# Nanobody mutations at the surface of UPF0260 protein EAZ99_13495

A glutamate on a β-strand, met by two arginines of the starting nanobody, marks the modelled site on this target, UPF0260 protein EAZ99_13495 from Alphaproteobacteria. All structures and binding effects described here were computed, and none was measured.

Target sequence: MVDHTRFWLTKPMEDMTEAEWESLCDGCGKCCTFTLENDDTGDLFRTRVACRLFDSAACGCSDYANRFATVPTCIRLTPATVPTLDFLPVSCAYRLVAAGCDLPDWHHLVSGDRETIHREGWSVRHQTISEAQLEEDGTDPEDYITRWRRPPLPPKPPRRTRAALKRPREKGI

Starting nanobody (VHH): EVQLVESGGGVVQPGGSLRLSCVASRIRFRFFIKAWYRQTPGNQRDWLATIFHGGVTQYADSVKGRFTVSRDNAKNTVYLQMNSLRPEDTALYYCRDEARNYWGQGTLVTVSS

Predicted complex (target, then binder):
Amino acid sequence: MVDHTRFWLTKPMEDMTEAEWESLCDGCGKCCTFTLENDDTGDLFRTRVACRLFDSAACGCSDYANRFATVPTCIRLTPATVPTLDFLPVSCAYRLVAAGCDLPDWHHLVSGDRETIHREGWSVRHQTISEAQLEEDGTDPEDYITRWRRPPLPPKPPRRTRAALKRPREKGI
Amino acid sequence: EVQLVESGGGVVQPGGSLRLSCVASRIRFRFFIKAWYRQTPGNQRDWLATIFHGGVTQYADSVKGRFTVSRDNAKNTVYLQMNSLRPEDTALYYCRDEARNYWGQGTLVTVSS
């Protein structure tokens, strides 16, 4: 059950119910897209290439409940791991909440509308190509390097918590 | 092209240890998730461990506490440290950059019972 109170400001992540935890996901789809790492510099480059389970039109996993059976390398987000996951988008709700931030106005828990993120262009909806399609086409993921637009974000956290969340370096080509 | 070469397999007694290495051919870009799998004859490949960018790791229950995955980015190498080996760990071991759909020859680990 999702409570419309601002539980993400008052409840520690480890105390959230499963429903509260799952409701934090803004549906951006970015964590289901693949990232390239430059071999020499370690810099990260986002791509439009998405996990075989990702439905680009729905902008979500097509088999979320059983995803680990098909894609065992899918990342499991937990309160313990989120602060260390430096590749999550800076706009990811889990990252924002771990840093003590409020959620942005376009987030469905604030706006009341799960479509706002898509209408405003902050998700990957209709912008991805499946890894399975790359395999079939014989194309390289480097052909799909992209730079996702950065949405408006809430104010920065207090200084004592900022050091816990390092932003990965992103370079668009 | 990406080419992953596994090494470090061998024959070891139960309770022993081995360290596997996975070296990637240099290319301009690589996927940032690396994983280890193993396979016995007639069975599917079983996922064992994943290491993500930044060093976060995930493990299958069957190896948690005994196996440790790590990476050395300067050497473009991923390691699997295997301790407390059991006869059921006997298998062909593979490493993989996630989202690439090909497999190398692997490295054979035999734990004599």

Residues are numbered sequentially along each chain, without an antibody numbering scheme. The glutamate, target E37, lay in an acidic region that included D39 and D86, beside hydrophobic residues such as L36, F45, I75 and F87. Each variant was made from the best design so far and compared with it. All mutations were in the binder.

## F32->I

Binder F32, in CDR1, packed against target T35 and F87. Replacing it with isoleucine was predicted to boost binding, and the mutation was carried forward.

I32 kept both contacts, reached target E37 and formed a backbone-to-backbone hydrogen bond with T35, although binder R30 lost its salt bridge to E37. β-branched residues favor an extended backbone, so isoleucine may have helped CDR1 pair with the target strand.

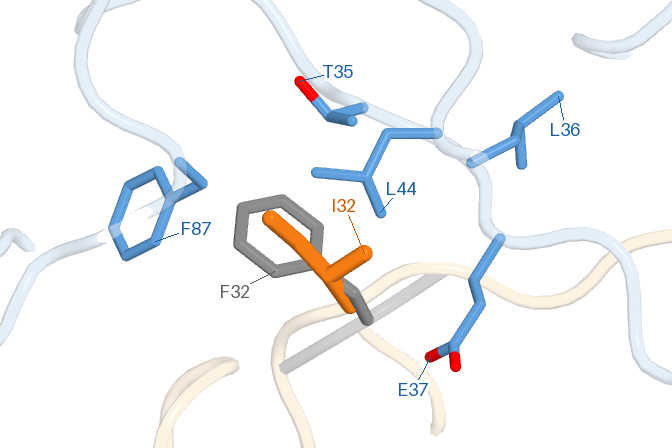
F32->I near target T35, E37 and F87, with the old side chain in gray, the new one in orange and target residues in blue. Only one of the repeated predictions is pictured each time, with dashes for its possible hydrogen bonds; some don't hold up in repeat predictions, and the text doesn't count them.

## F29->Y

A hydroxyl was added to CDR1 residue F29, which lay against target L36, N38, F45, E142 and I145. The modelled interface was essentially unchanged, and phenylalanine stayed.

Y29 held these contacts except for I145, while binder I33 gained packing with target F34. The shared aromatic ring probably did most of the work.

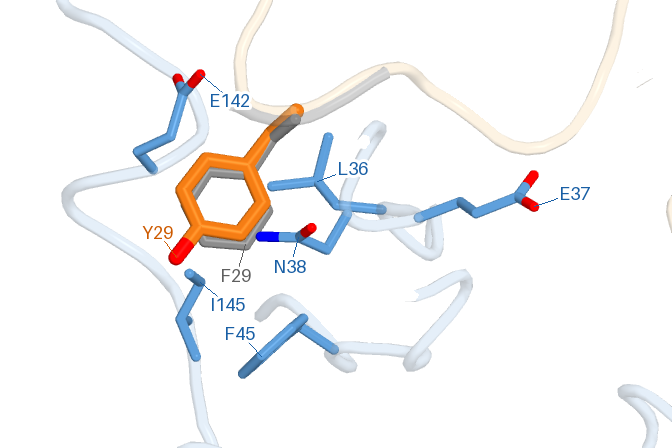
F29->Y with target L36, N38, F45, E142 and I145.

## G54->Y

G54 of CDR2, which only grazed target T84 and D86, was changed to tyrosine. This variant underperformed in silico and was dropped.

The ring merely brushed target T84, D86 and F87. Binder H53 lost its hydrogen bond to D86 and binder Q58 its packing on I75, though binder R30 regained the E37 salt bridge. The loop may have needed glycine's small size or backbone freedom to seat its neighbors.

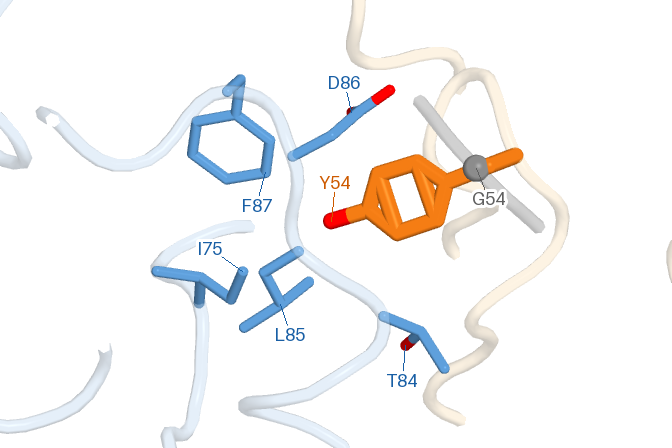
G54->Y beside target T84, D86 and F87.

## F31->L, F52->N and V56->K

Three hydrophobic residues were replaced together. F31 in CDR1 had contacted target F34, L36 and P141. In CDR2, F52 had rested on target I75 and F87, and V56 on T81, T84 and L85. The modelled interface deteriorated sharply, and none of the mutations was kept.

The variant could not be placed on the target with confidence, so its contacts were unknown. Putting an amide and a charge against a largely nonpolar patch was a plausible cause, but the mutations could not be judged separately.

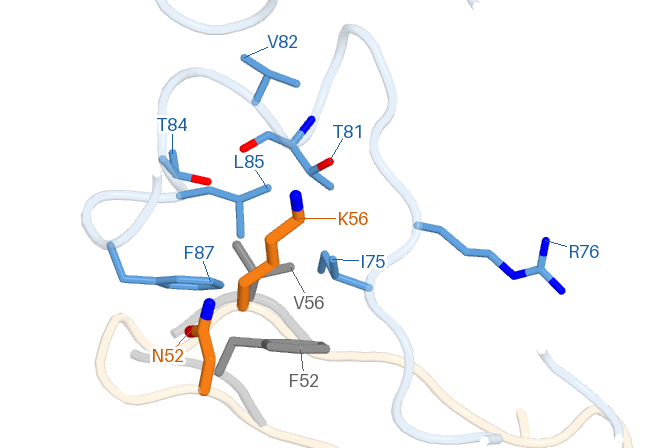
V56->K and F52->N laid onto the earlier design's pose, near target I75, T81, T84, L85 and F87.

## R100->P

In CDR3, R100 packed on target P141 and formed a salt bridge with E142. With proline in its place, predicted binding was about the same, and arginine was retained.

P100 packed on target E135 instead. The salt bridge was apparently dispensable in this design, perhaps because exposed ion pairs gain little over their interactions with water.

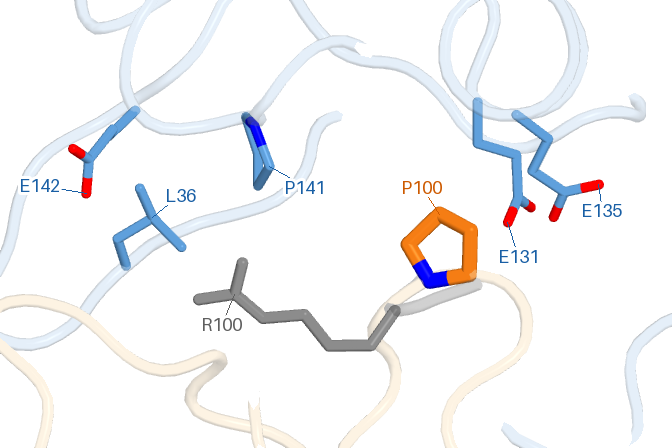
R100->P with target E135, P141 and E142.

## R28->Y

Tyrosine was substituted for CDR1 residue R28, whose backbone was hydrogen-bonded to that of target D39. The variant performed comparably in silico and was not adopted.

Y28 preserved the backbone bond, and it added packing and a hydrogen bond with target N38. These additions brought no evident benefit, suggesting that the side chain mattered little here.

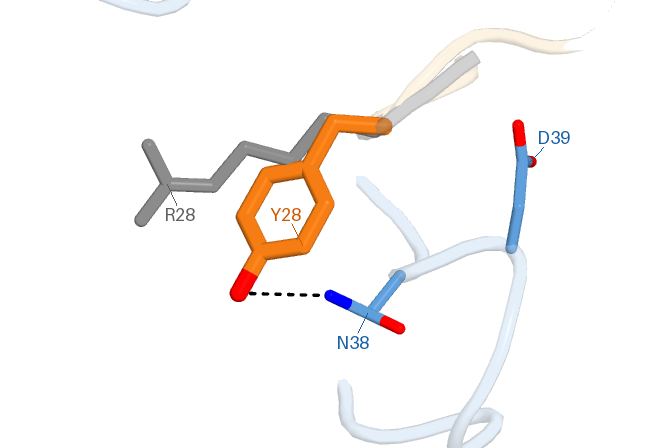
R28->Y next to target N38 and D39.

## R30->K, A99->S and N101->T

R30 in CDR1 shared a backbone hydrogen bond with target E37 and made packing and a salt bridge with D39. In CDR3, A99 touched target F34 and N101 touched E135. Mutating all three left the modelled interface about as good as before, so the best design so far stood.

K30 reproduced the arginine's contacts and also packed on E37, while S99 and T101 kept their predecessors' partners. Binder R26 gained a salt bridge to target D39. Preserving charge and approximate size likely explained the tolerance, although opposing effects could have cancelled.

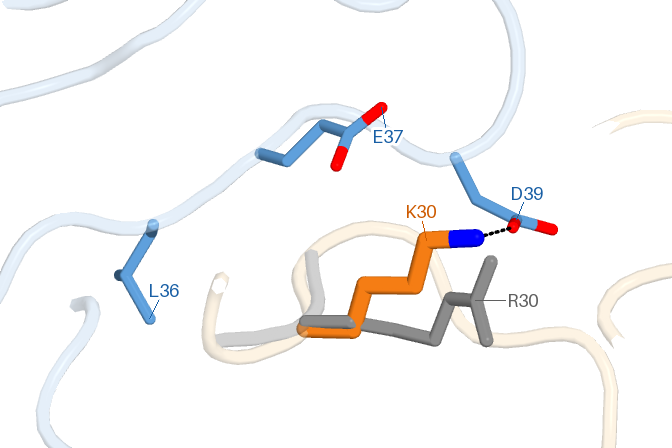
R30->K with target L36, E37 and D39.

## F31->L

F31, packed against target F34, L36 and P141, was now changed to leucine alone. No appreciable change in binding was predicted, and the mutation was set aside.

L31 retained only the L36 contact, so the ring's wider packing seemed to contribute little. The result also pointed to F52->N, V56->K or both as the likely source of the earlier triple variant's decline.

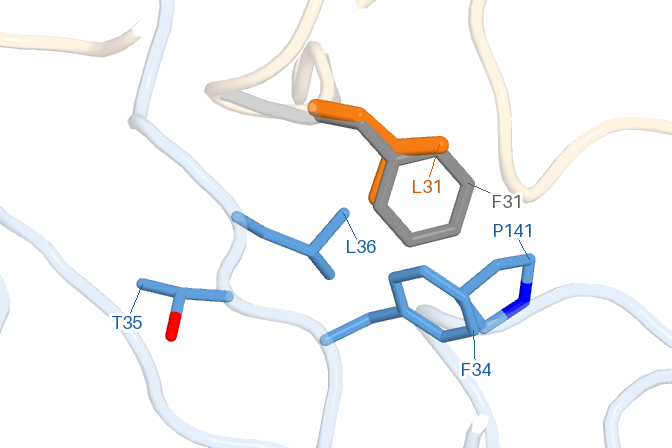
F31->L among target F34, L36 and P141.

## F31->N, H53->R and A99->G

This variant replaced F31, still against target F34, L36 and P141, and A99, which touched F34. It also replaced H53 of CDR2, which packed on target L44 and hydrogen-bonded to D86. It outperformed the best design so far in silico, and all three mutations were carried forward.

R53 formed salt bridges with target E37 and D86, hydrogen-bonded to the G42 backbone and packed on L44, D86 and F87. N31 and G99 made only glancing contacts. Binder K34 gained a salt bridge to target E37, whereas binder R28 lost its backbone bond to D39, F29 its packing on N38 and V56 its packing on T84. A long cationic side chain between acidic residues offered an attractive explanation, but its effect was not isolated.

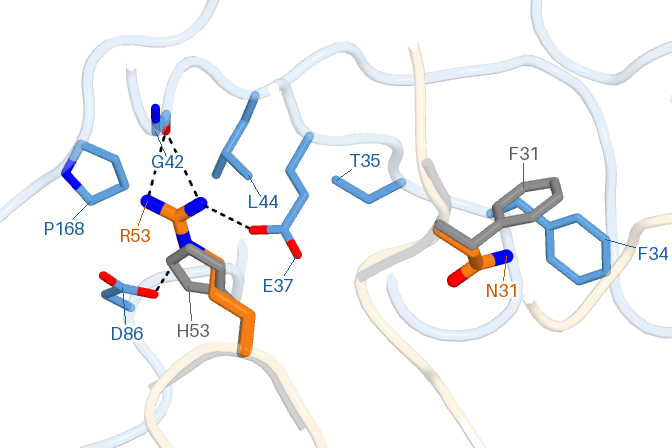
H53->R and F31->N with target F34, T35, E37, G42, L44 and D86.

## F29->E, I32->W and R53->F

Mutations were next made at F29, which packed on target L36, F45, E142 and I145; at I32, which lay along T35, E37 and F87; and at R53, which bridged E37 and D86. Together they were predicted to diminish binding greatly, and the variant was discarded.

E29 touched only target N38 and F45. W32 kept the T35 backbone bond and its packing on T35 and F87, but lost E37. F53 packed on E37, L44 and F87 without the arginine's salt bridges or G42 hydrogen bond. Lost hydrophobic packing and a more negative binder facing an acidic site may both have contributed.

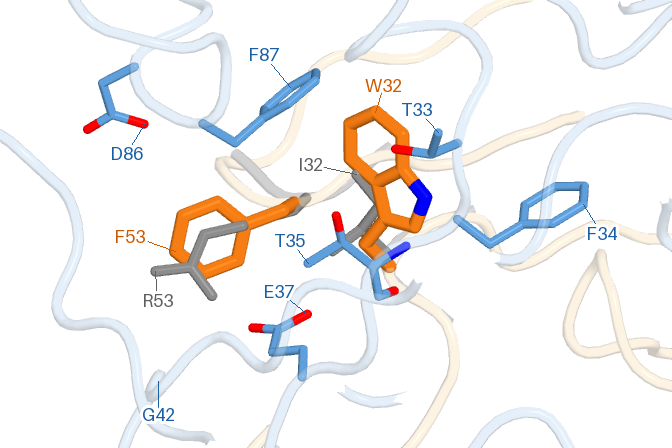
R53->F and I32->W near target T35, E37, G42, D86 and F87.

## R28->L

R28, by now only skimming target E37 and N38, was changed to leucine. The modelled interface neither improved nor deteriorated noticeably, and arginine remained.

L28 was equally peripheral. Along with the tyrosine variant, this suggested that the position did not need a positive charge.

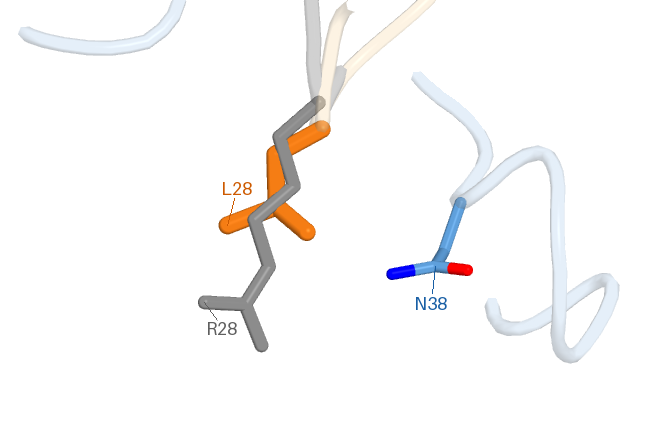
R28->L beside target N38.

## N31->S

Serine replaced N31, which was in marginal contact with target F34, T35, L36 and E37. The modelled interface improved, and this variant became the best design so far.

S31 itself only grazed T35, L36 and E37. Binder R28 recovered its backbone bond to target D39, binder R30 moved its salt bridge from D39 to E37 and packed there, and binder K34 lost its bridge to E37. Serine's own contacts did not explain the gain. A very small residue may have let CDR1 settle along the strand, which the more modest reduction from phenylalanine to leucine had perhaps not allowed.

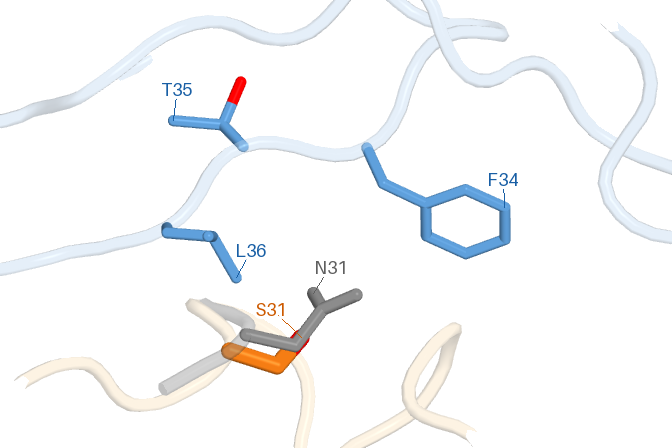
N31->S with target F34, T35 and L36.

## I27->V

I27 of CDR1, at the fringe of target D39, was shortened to valine. In silico the two designs were about level, so isoleucine was kept.

V27 had the same faint contact, consistent with a conservative change at the edge of the interface.

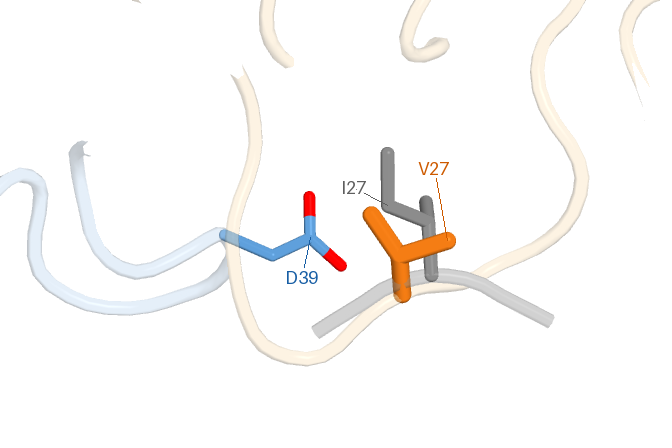
I27->V near target D39.

## Y102->D

Aspartate was introduced at CDR3 residue Y102, which had scarcely reached target D140. Predicted binding hardly shifted, and the mutation was not taken forward.

D102 had no stable target contact, which probably spared it repulsion from D140. Binder K34 gained salt bridges to target E37 and D39, while binder R28 lost its D39 backbone bond and R30 its E37 packing and salt bridge. These polar arrangements appeared roughly interchangeable.

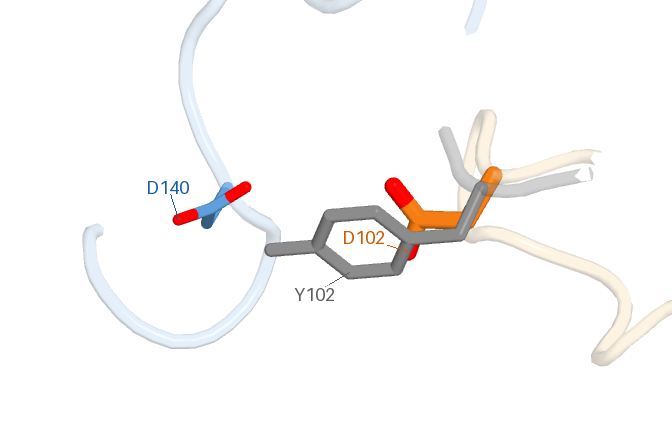
Y102->D near target D140.

## S31->F, I32->F and G99->S

Phenylalanines were restored at S31, which skirted target T35, L36 and E37, and at I32, which was backbone-bonded to T35 and packed on T35, E37 and F87. G99, lightly touching target F34, E131 and P141, became serine. The variant underperformed by a wide margin in silico and was rejected.

F31 only brushed E37. F32 packed on T35, L44 and F87 without the backbone bond, and S99 packed on F34. Binder R100 lost its contacts with target D140 and P141, although binder F29 gained packing on E37 and T50 on T73. The adjacent rings may have disturbed strand pairing, in keeping with the single mutations at 31 and 32, but a contribution from S99 could not be excluded.

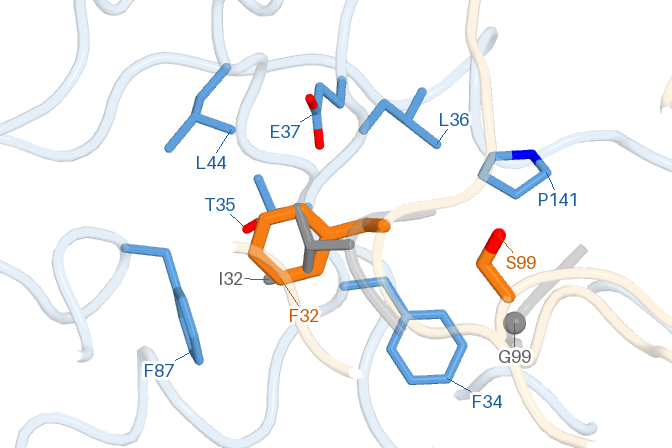
I32->F and G99->S with target F34, T35, E37, L44, F87 and P141.

## The resulting design and the target's preferences

The best design overall carried F31->S, F32->I, H53->R and A99->G. It far outperformed the starting nanobody in silico, and its interface was modelled with confidence.

Final sequence: EVQLVESGGGVVQPGGSLRLSCVASRIRFRSIIKAWYRQTPGNQRDWLATIFRGGVTQYADSVKGRFTVSRDNAKNTVYLQMNSLRPEDTALYYCRDEGRNYWGQGTLVTVSS

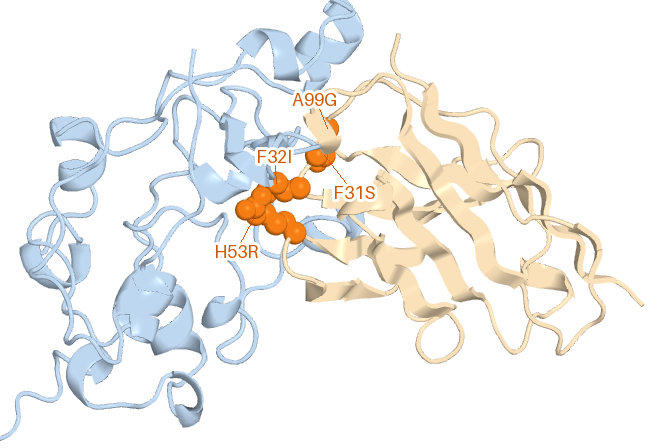
The whole final complex, with the target in pale blue, the binder in pale orange and side chains that differ from the start as orange spheres.

The predictions favored a CDR1 that paired its backbone with target T35 and E37 through binder positions 32 and 30. Isoleucine at 32 and serine at 31 had the clearest support, since each was predicted to boost binding as a single mutation.

Around this pairing, the models favored an aromatic residue at binder position 29 against target L36 and F45, and hydrophobic residues at 52 and 56 against target I75, F87 and L85. Arginine at 53 suited the space between target E37 and D86. Evidence for 52, 53 and 56, and for the accompanying glycine at 99, came only from combined mutations. Binder positions 27, 28, 100 and 102 tolerated the replacements tried, and position 30 appeared to accept lysine as well as arginine.

The predictions argued against tyrosine in place of binder G54 and against phenylalanine at 32. Less directly, they disfavored an acidic residue at 29, loss of the positive charge at 53, and polar or charged replacements at 52 and 56.